The target is Group-specific protein: MTKKKIEDFLTNSEKEELLENYKCLREARTKSEANYFGEAVNHLLNKAKQRIIKDAGIHDENAATVQSKRKALF

The starting design is a 79-residue minibinder: SSFEFLAGAVDALMEVLELLEAGEKSLEEIGRIARRARRRIREIEERNPDLDPDIVRTAFSTFNSLIGFVDALVEADNN

Here is the predicted structure of the unmutated complex.
């Protein structure tokens, strides 16, 4: 298979951190624990998502932002 | 309880991650599996109006983050 694999998207350290955060989230017993570990998961996945978008050449958000600015001048 | 709801949602999320690691299903199939799991969790929430809204928000936020990640993988693969 020549397609990108999960190890291309997450380092081994990131994968381990993600799994640890999910484990802690599953075992949370307070709202503070749930919020802390939920945010850790969200931050990690969002960061990896942004990296994937950038690496794949999907820069339409930047181009769309420039287009939106020109449109908003009206 | 609210925390039992959260644990169930996280179990579903970890199952999706295992599918991503295994690399045996298409990314599009994994996305469909994740969305089906989110729908099931939403149905549970609707039947349990006493769930803590902060815990519910956390569960769906983590679901949505994972689905967004899988969607990005699908788009990258299609390019």

The site is largely helical. Binder helix 1 lies against target L18, Y22, L25 and R26 and reaches the loop from A28 to T30. Binder helix 3 runs from target K31 past N42 to a mostly nonpolar patch formed by F9, L45, A48 and I52. Acidic binder residues form salt bridges with target K15, R26 and K31.

All structures and binding outcomes here are computational predictions, and none comes from an assay. Each mutant is built on and compared with the reference, the best design up to that point.

## Mutant 1: T58V

T58V leaves predicted binding unchanged. In binder helix 3, T58 only grazes target L25, A34, N35 and G38. Valine, similar in shape but with a methyl in place of the hydroxyl, rests against A34 and N35. The closer contact brings no evident benefit, and the starting design remains the reference.

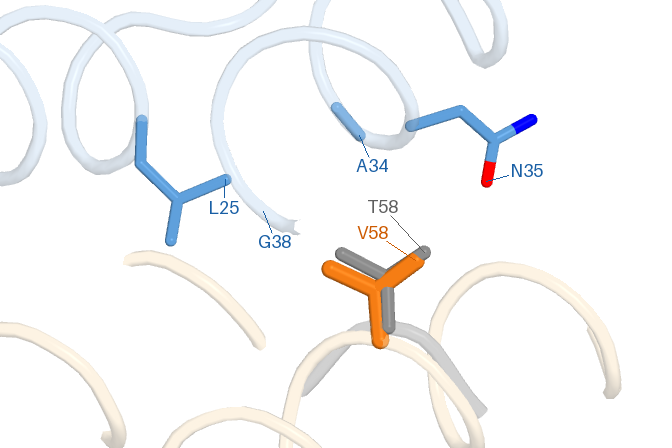
T58V beside target L25, A34, N35 and G38, with the old side chain gray, the new one orange and target residues blue. Throughout, dashed lines are the polar contacts of just the one model drawn; only those that persist from model to model count as bonds in the text.

## Mutant 2: D52R/L73D

D52R/L73D comes out far behind in the prediction. In the reference, binder loop residue D52 pairs with target K31, and L73 in helix 3 lies against target F9 and I52. The mutant cannot be placed reliably, so its contacts are unknown. Repulsion between arginine and lysine is a plausible cause, as is the cost of burying a carboxylate in a nonpolar patch.

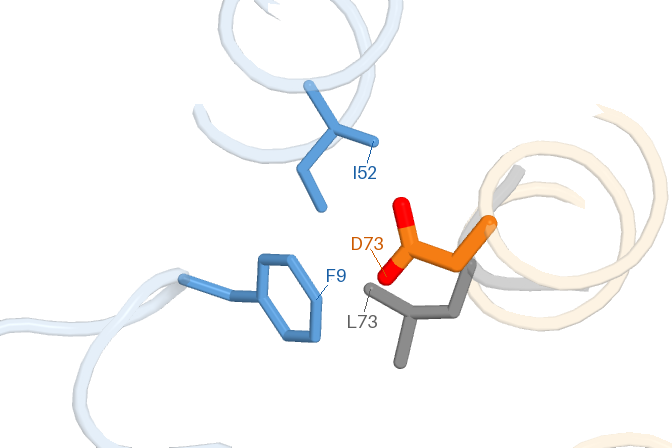
L73D near target F9 and I52, with the mutant laid onto the reference pose.

## Mutant 3: S61R

S61R is predicted to be tolerated, without gain. This helix 3 position trades a hydrogen bond to target N42 for a salt bridge with E39. Elsewhere, binder D77 meets target K4 and binder T62 leaves target G38. The exchanges seem to balance, and serine stays.

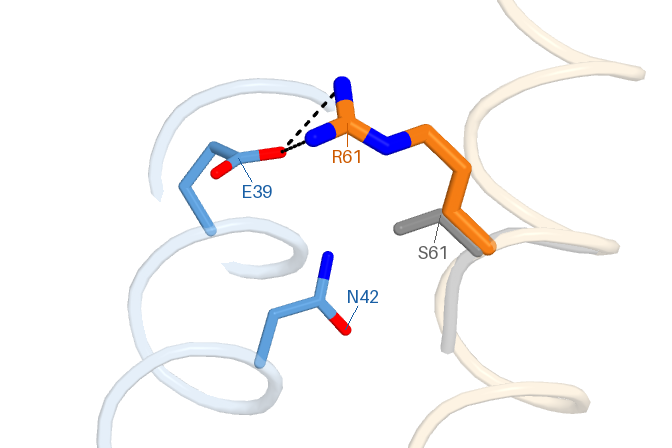
S61R with target E39 and N42.

## Mutant 4: F3Y

With F3Y, computed binding holds level. F3, near the start of binder helix 1, lies along target A28, R29, T30 and K31. Tyrosine keeps the packing from A28 to T30 and hydrogen-bonds to the K31 backbone. Such a bond may only repay the cost of taking polar groups out of water, and the substitution is not kept.

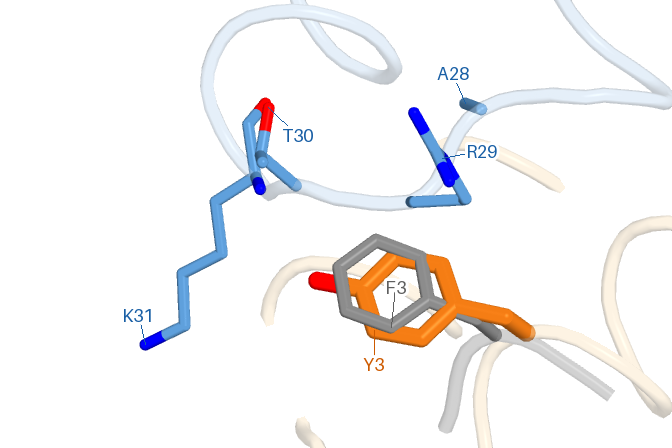
F3Y against target A28, R29, T30 and K31.

## Mutant 5: G68Q/F69Y

Predicted binding is unchanged by G68Q/F69Y, and the reference stands. In helix 3, glutamine forms a hydrogen bond with target K49, which glycine hardly reaches. Tyrosine preserves the ring's contacts with target L45, A48, K49 and I52, giving up L10 and bonding to the backbone of F9. The patch appears to accept either aromatic ring.

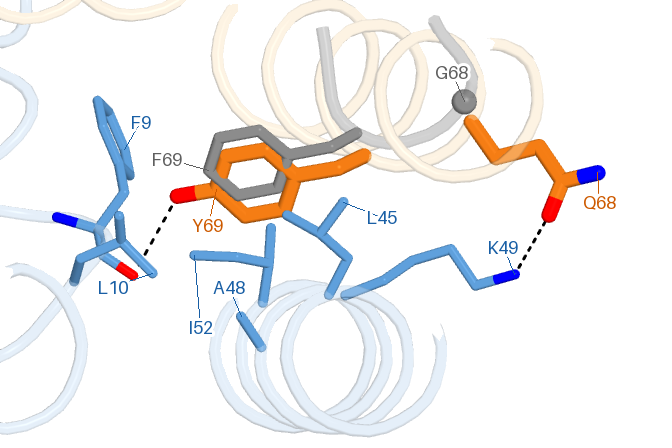
G68Q/F69Y among target F9, L10, L45, A48, K49 and I52.

## Mutant 6: L6F/L13Y

Computed binding goes down with L6F/L13Y. Both helix 1 positions keep their target partners, L25 for residue 6 and Y22 for residue 13, and binder F6 and T58 now reach target A34. However, binder V10 loses target Y22, and binder S65 loses target L45. The larger rings may shift how the helices sit, although neither can be blamed alone.

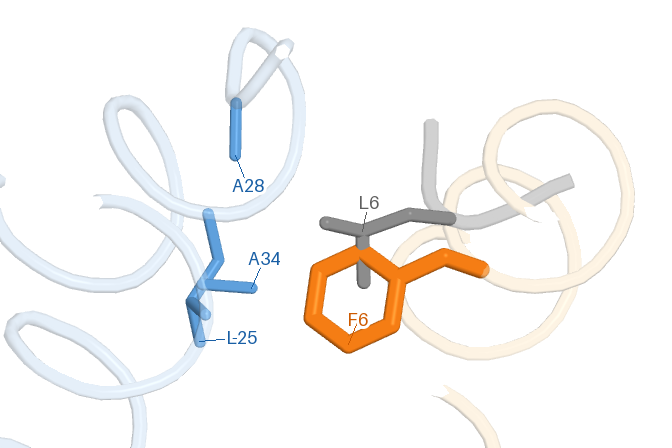
L6F with target L25, A28 and A34.

## Mutant 7: L17I

L17I comes out even with the reference in the prediction and is set aside. Both isomers contact target L18 and Y22 from helix 1, with isoleucine touching I6 in place of L19. This nonpolar surface seems indifferent to where the side chain branches.

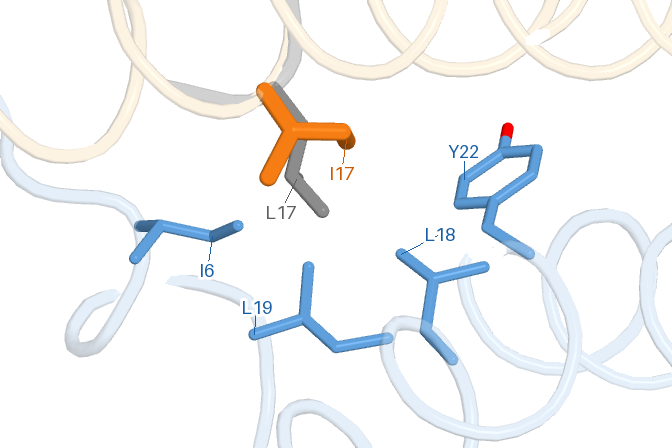
L17I among target I6, L18, L19 and Y22.

## Mutant 8: L13V

L13V is predicted to be neutral, so leucine stays. The shorter side chain still reaches target Y22 from helix 1, which may be all this position requires. On helix 3, binder T62 gains target L25 while binder L66 loses target L45.

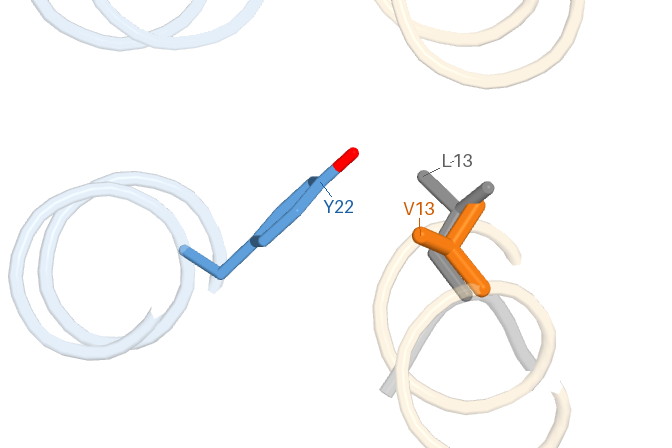
L13V beside target Y22.

## Mutant 9: S65T/E75A

S65T/E75A comes out ahead in the prediction and becomes the reference. In helix 3, threonine retains serine's hydrogen bond to target N42 and its packing against N42 and L45. Alanine largely gives up glutamate's contact with target I58, while binder N79 gains a hydrogen bond to the backbone of target A56. The extra methyl at 65 may improve the fit, or the smaller residue at 75 may let the binder's end settle; this mutant cannot separate the two.

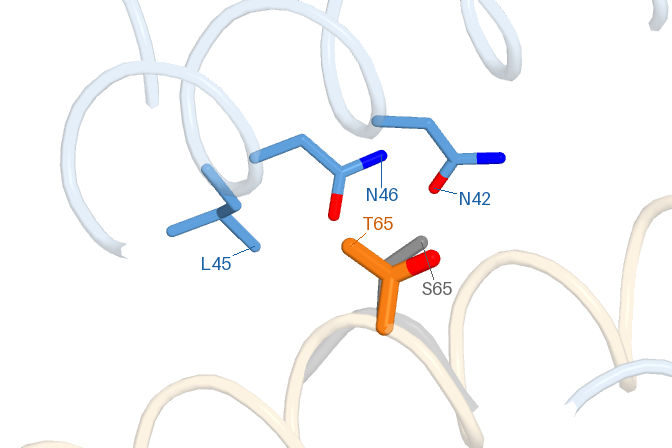
S65T with target N42, L45 and N46.

## Mutant 10: R57Q/G68Q

R57Q/G68Q makes no appreciable difference to computed binding, and neither helix 3 substitution is retained. Binder residue 57 has no lasting target contact in either form. Q68 again hydrogen-bonds to target K49 without evident benefit, perhaps because water serves that lysine equally well.

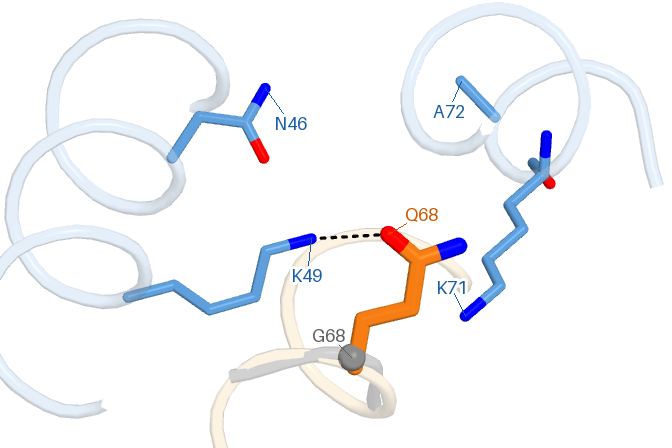
G68Q near target N46, K49, K71 and A72.

## Mutant 11: L27N

Predicted binding is improved by L27N, which is carried forward. In binder helix 2, leucine leans on target K4, whereas asparagine hydrogen-bonds to its backbone. The backbone of binder K25 also bonds to target K3, binder L73 gains target K4, and binder A72 gains target I52, although binder F69 loses target L10. A short amide suits exposed main chain, and it probably helps secure the target's N-terminal loop.

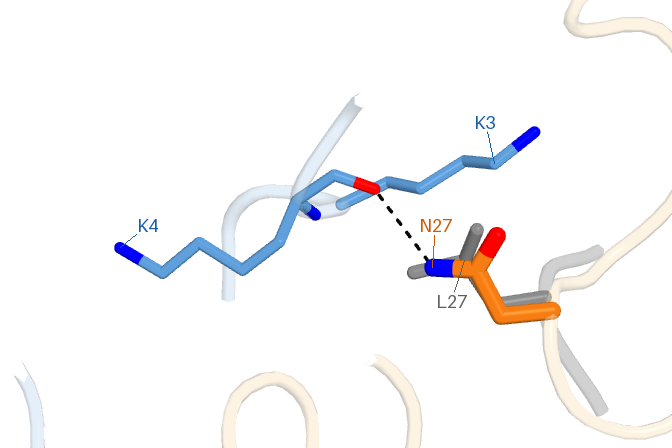
L27N beside target K3 and K4.

## Mutant 12: D52G/F69T

D52G/F69T is predicted to be severely damaging. No dependable pose emerges, so only the former contacts offer an explanation. Glycine removes the loop carboxylate that pairs with target K31, and threonine is too small to replace a helix 3 ring spanning target I6, L45, A48, K49 and I52. Either loss, or both, could be responsible.

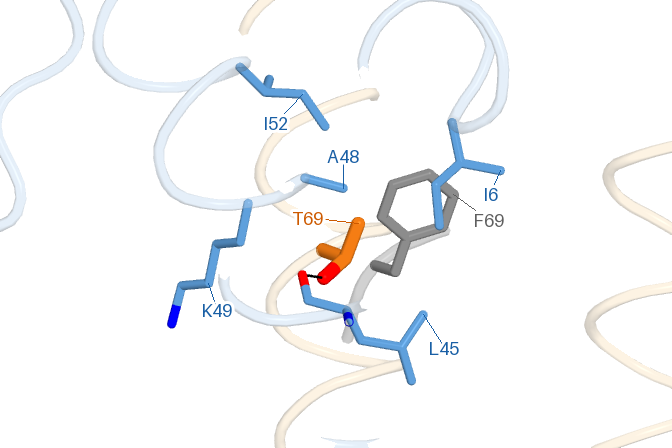
F69T with target I6, L45, A48, K49 and I52.

## Mutant 13: E4R/K25L

Computed binding stays level with E4R/K25L, and the reference is retained. Position 4 of binder helix 1 makes no persistent target contact with either charge. Binder loop residue 25 bonds to target K3 through its backbone, which leucine supplies just as lysine does. Binder T58 gains contact with target A34, to no apparent effect.

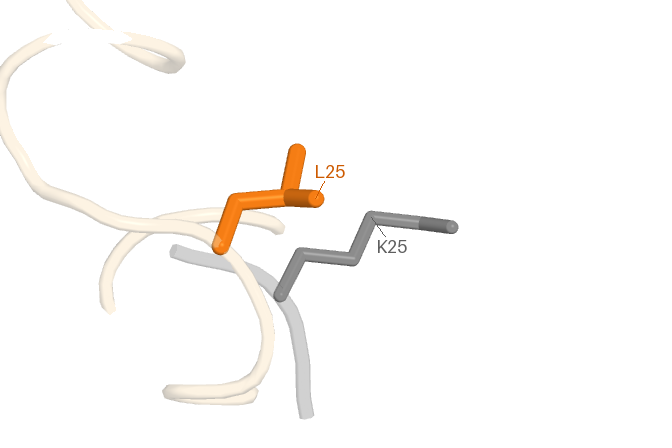
K25L, with no target residue close enough to be drawn.

## Mutant 14: N27F/T65S

N27F/T65S reduces predicted binding. Phenylalanine in helix 2 lies against target K4, K5 and F9 but cannot make asparagine's hydrogen bond, while serine in helix 3 keeps threonine's partners, target N42 and L45. Despite new contacts elsewhere, binder F69 loses target K49, and binder L73 loses target K4 and I52. The result fits a preference for a polar partner to the target loop, though losing the methyl at 65 may also matter.

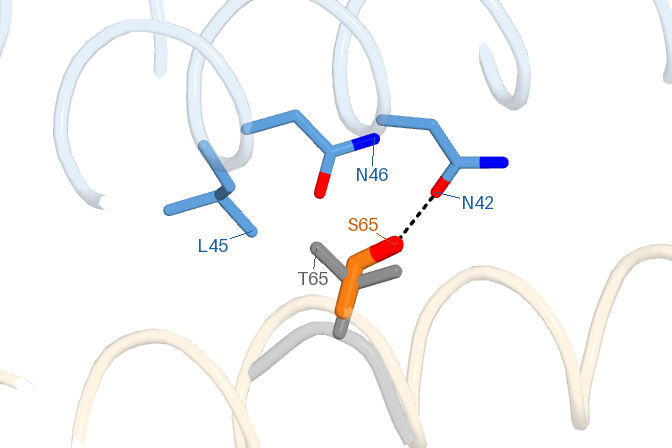
T65S with target N42, L45 and N46.

## Mutant 15: L66K

L66K falls behind in the prediction. Lysine maintains the helix 3 contact with target L45 and adds packing and a hydrogen bond to Y22. Binder D54 gains packing against target K31 as binder F3 loses it, and the backbone bond from binder G23 to target K3 disappears. Partly burying a charge probably costs more than the new hydrogen bond returns.

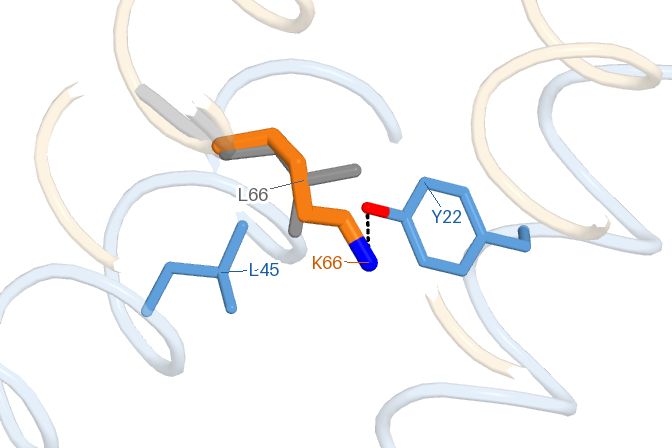
L66K with target Y22 and L45.

## Mutant 16: A72F

Computed binding goes down sharply with A72F. Alanine in helix 3 fits against target K49 and I52, and phenylalanine reaches F9 and I53 as well. Other contacts form too, but the binder loses the E21 salt bridge to target K15, the G23 bond to target K3 and the F69 contact with target A48. The ring likely acts as a wedge, gaining local contact at the expense of the wider fit.

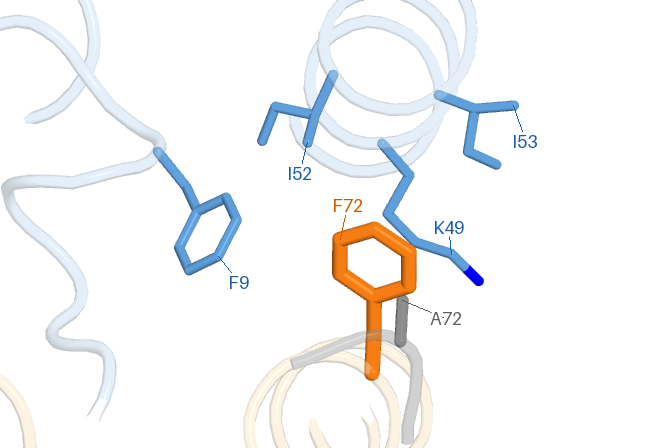
A72F among target F9, K49, I52 and I53.

## Mutant 17: N79L

N79L is predicted to be tolerated, but offers no advantage and is not adopted. The binder's terminal residue exchanges a hydrogen bond to the backbone of target A56 for packing against A56 and I58, and binder E21 adds packing against target K15. The polar and nonpolar arrangements appear about equally suitable.

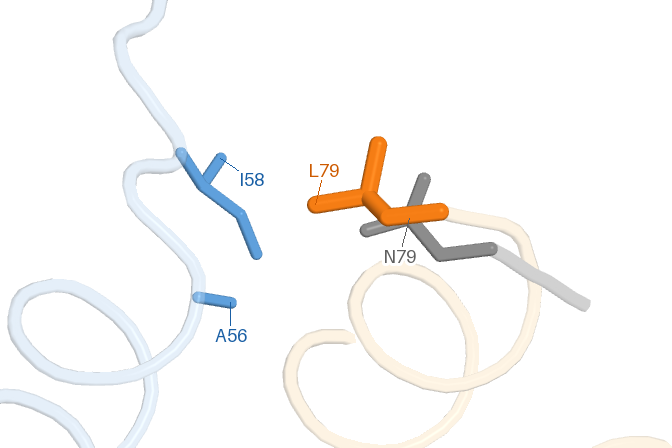
N79L beside target A56 and I58.

## The best design and what the target prefers

The best design overall is mutant 11, which carries L27N/S65T/E75A and comes out far ahead of the start in the prediction, with a confidently modelled interface: SSFEFLAGAVDALMEVLELLEAGEKSNEEIGRIARRARRRIREIEERNPDLDPDIVRTAFSTFNTLIGFVDALVAADNN

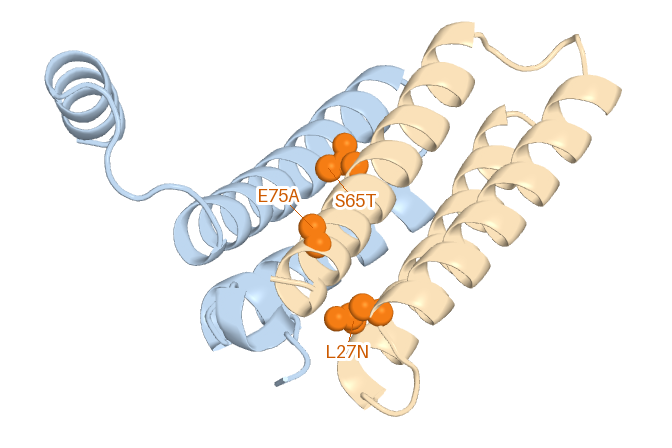
The final complex, with the target pale blue, the binder pale orange and the side chains that differ from the start as orange spheres.

The predictions favor a closely fitted nonpolar core. On binder helix 3, that means an aromatic ring at 69 against target L45, A48 and I52, leucines at 66 and 73, and a small residue at 72. On helix 1, it means an aromatic ring at 3 along the target loop from A28 to T30, and moderately sized nonpolar side chains at 6, 10, 13, 14 and 17 around target Y22 and L25, with some freedom of shape at 13 and 17.

Around this core, they favor asparagine at binder position 27 for the backbone of target K4, and threonine at 65, beside target N42, together with alanine at 75. The best design also keeps acidic residues at 11, 21, 52 and 54 opposite target R26, K15 and K31, though none is tested alone.

The clearest things to avoid are bulk at binder position 72 and lysine at 66. Paired substitutions also warn against enlarging 6 and 13 together, and against giving up D52 along with either F69 or L73. New polar contacts from binder positions 3, 61 and 68 leave predicted binding unchanged, so an added contact is best judged by what it displaces and how the rest of the interface responds.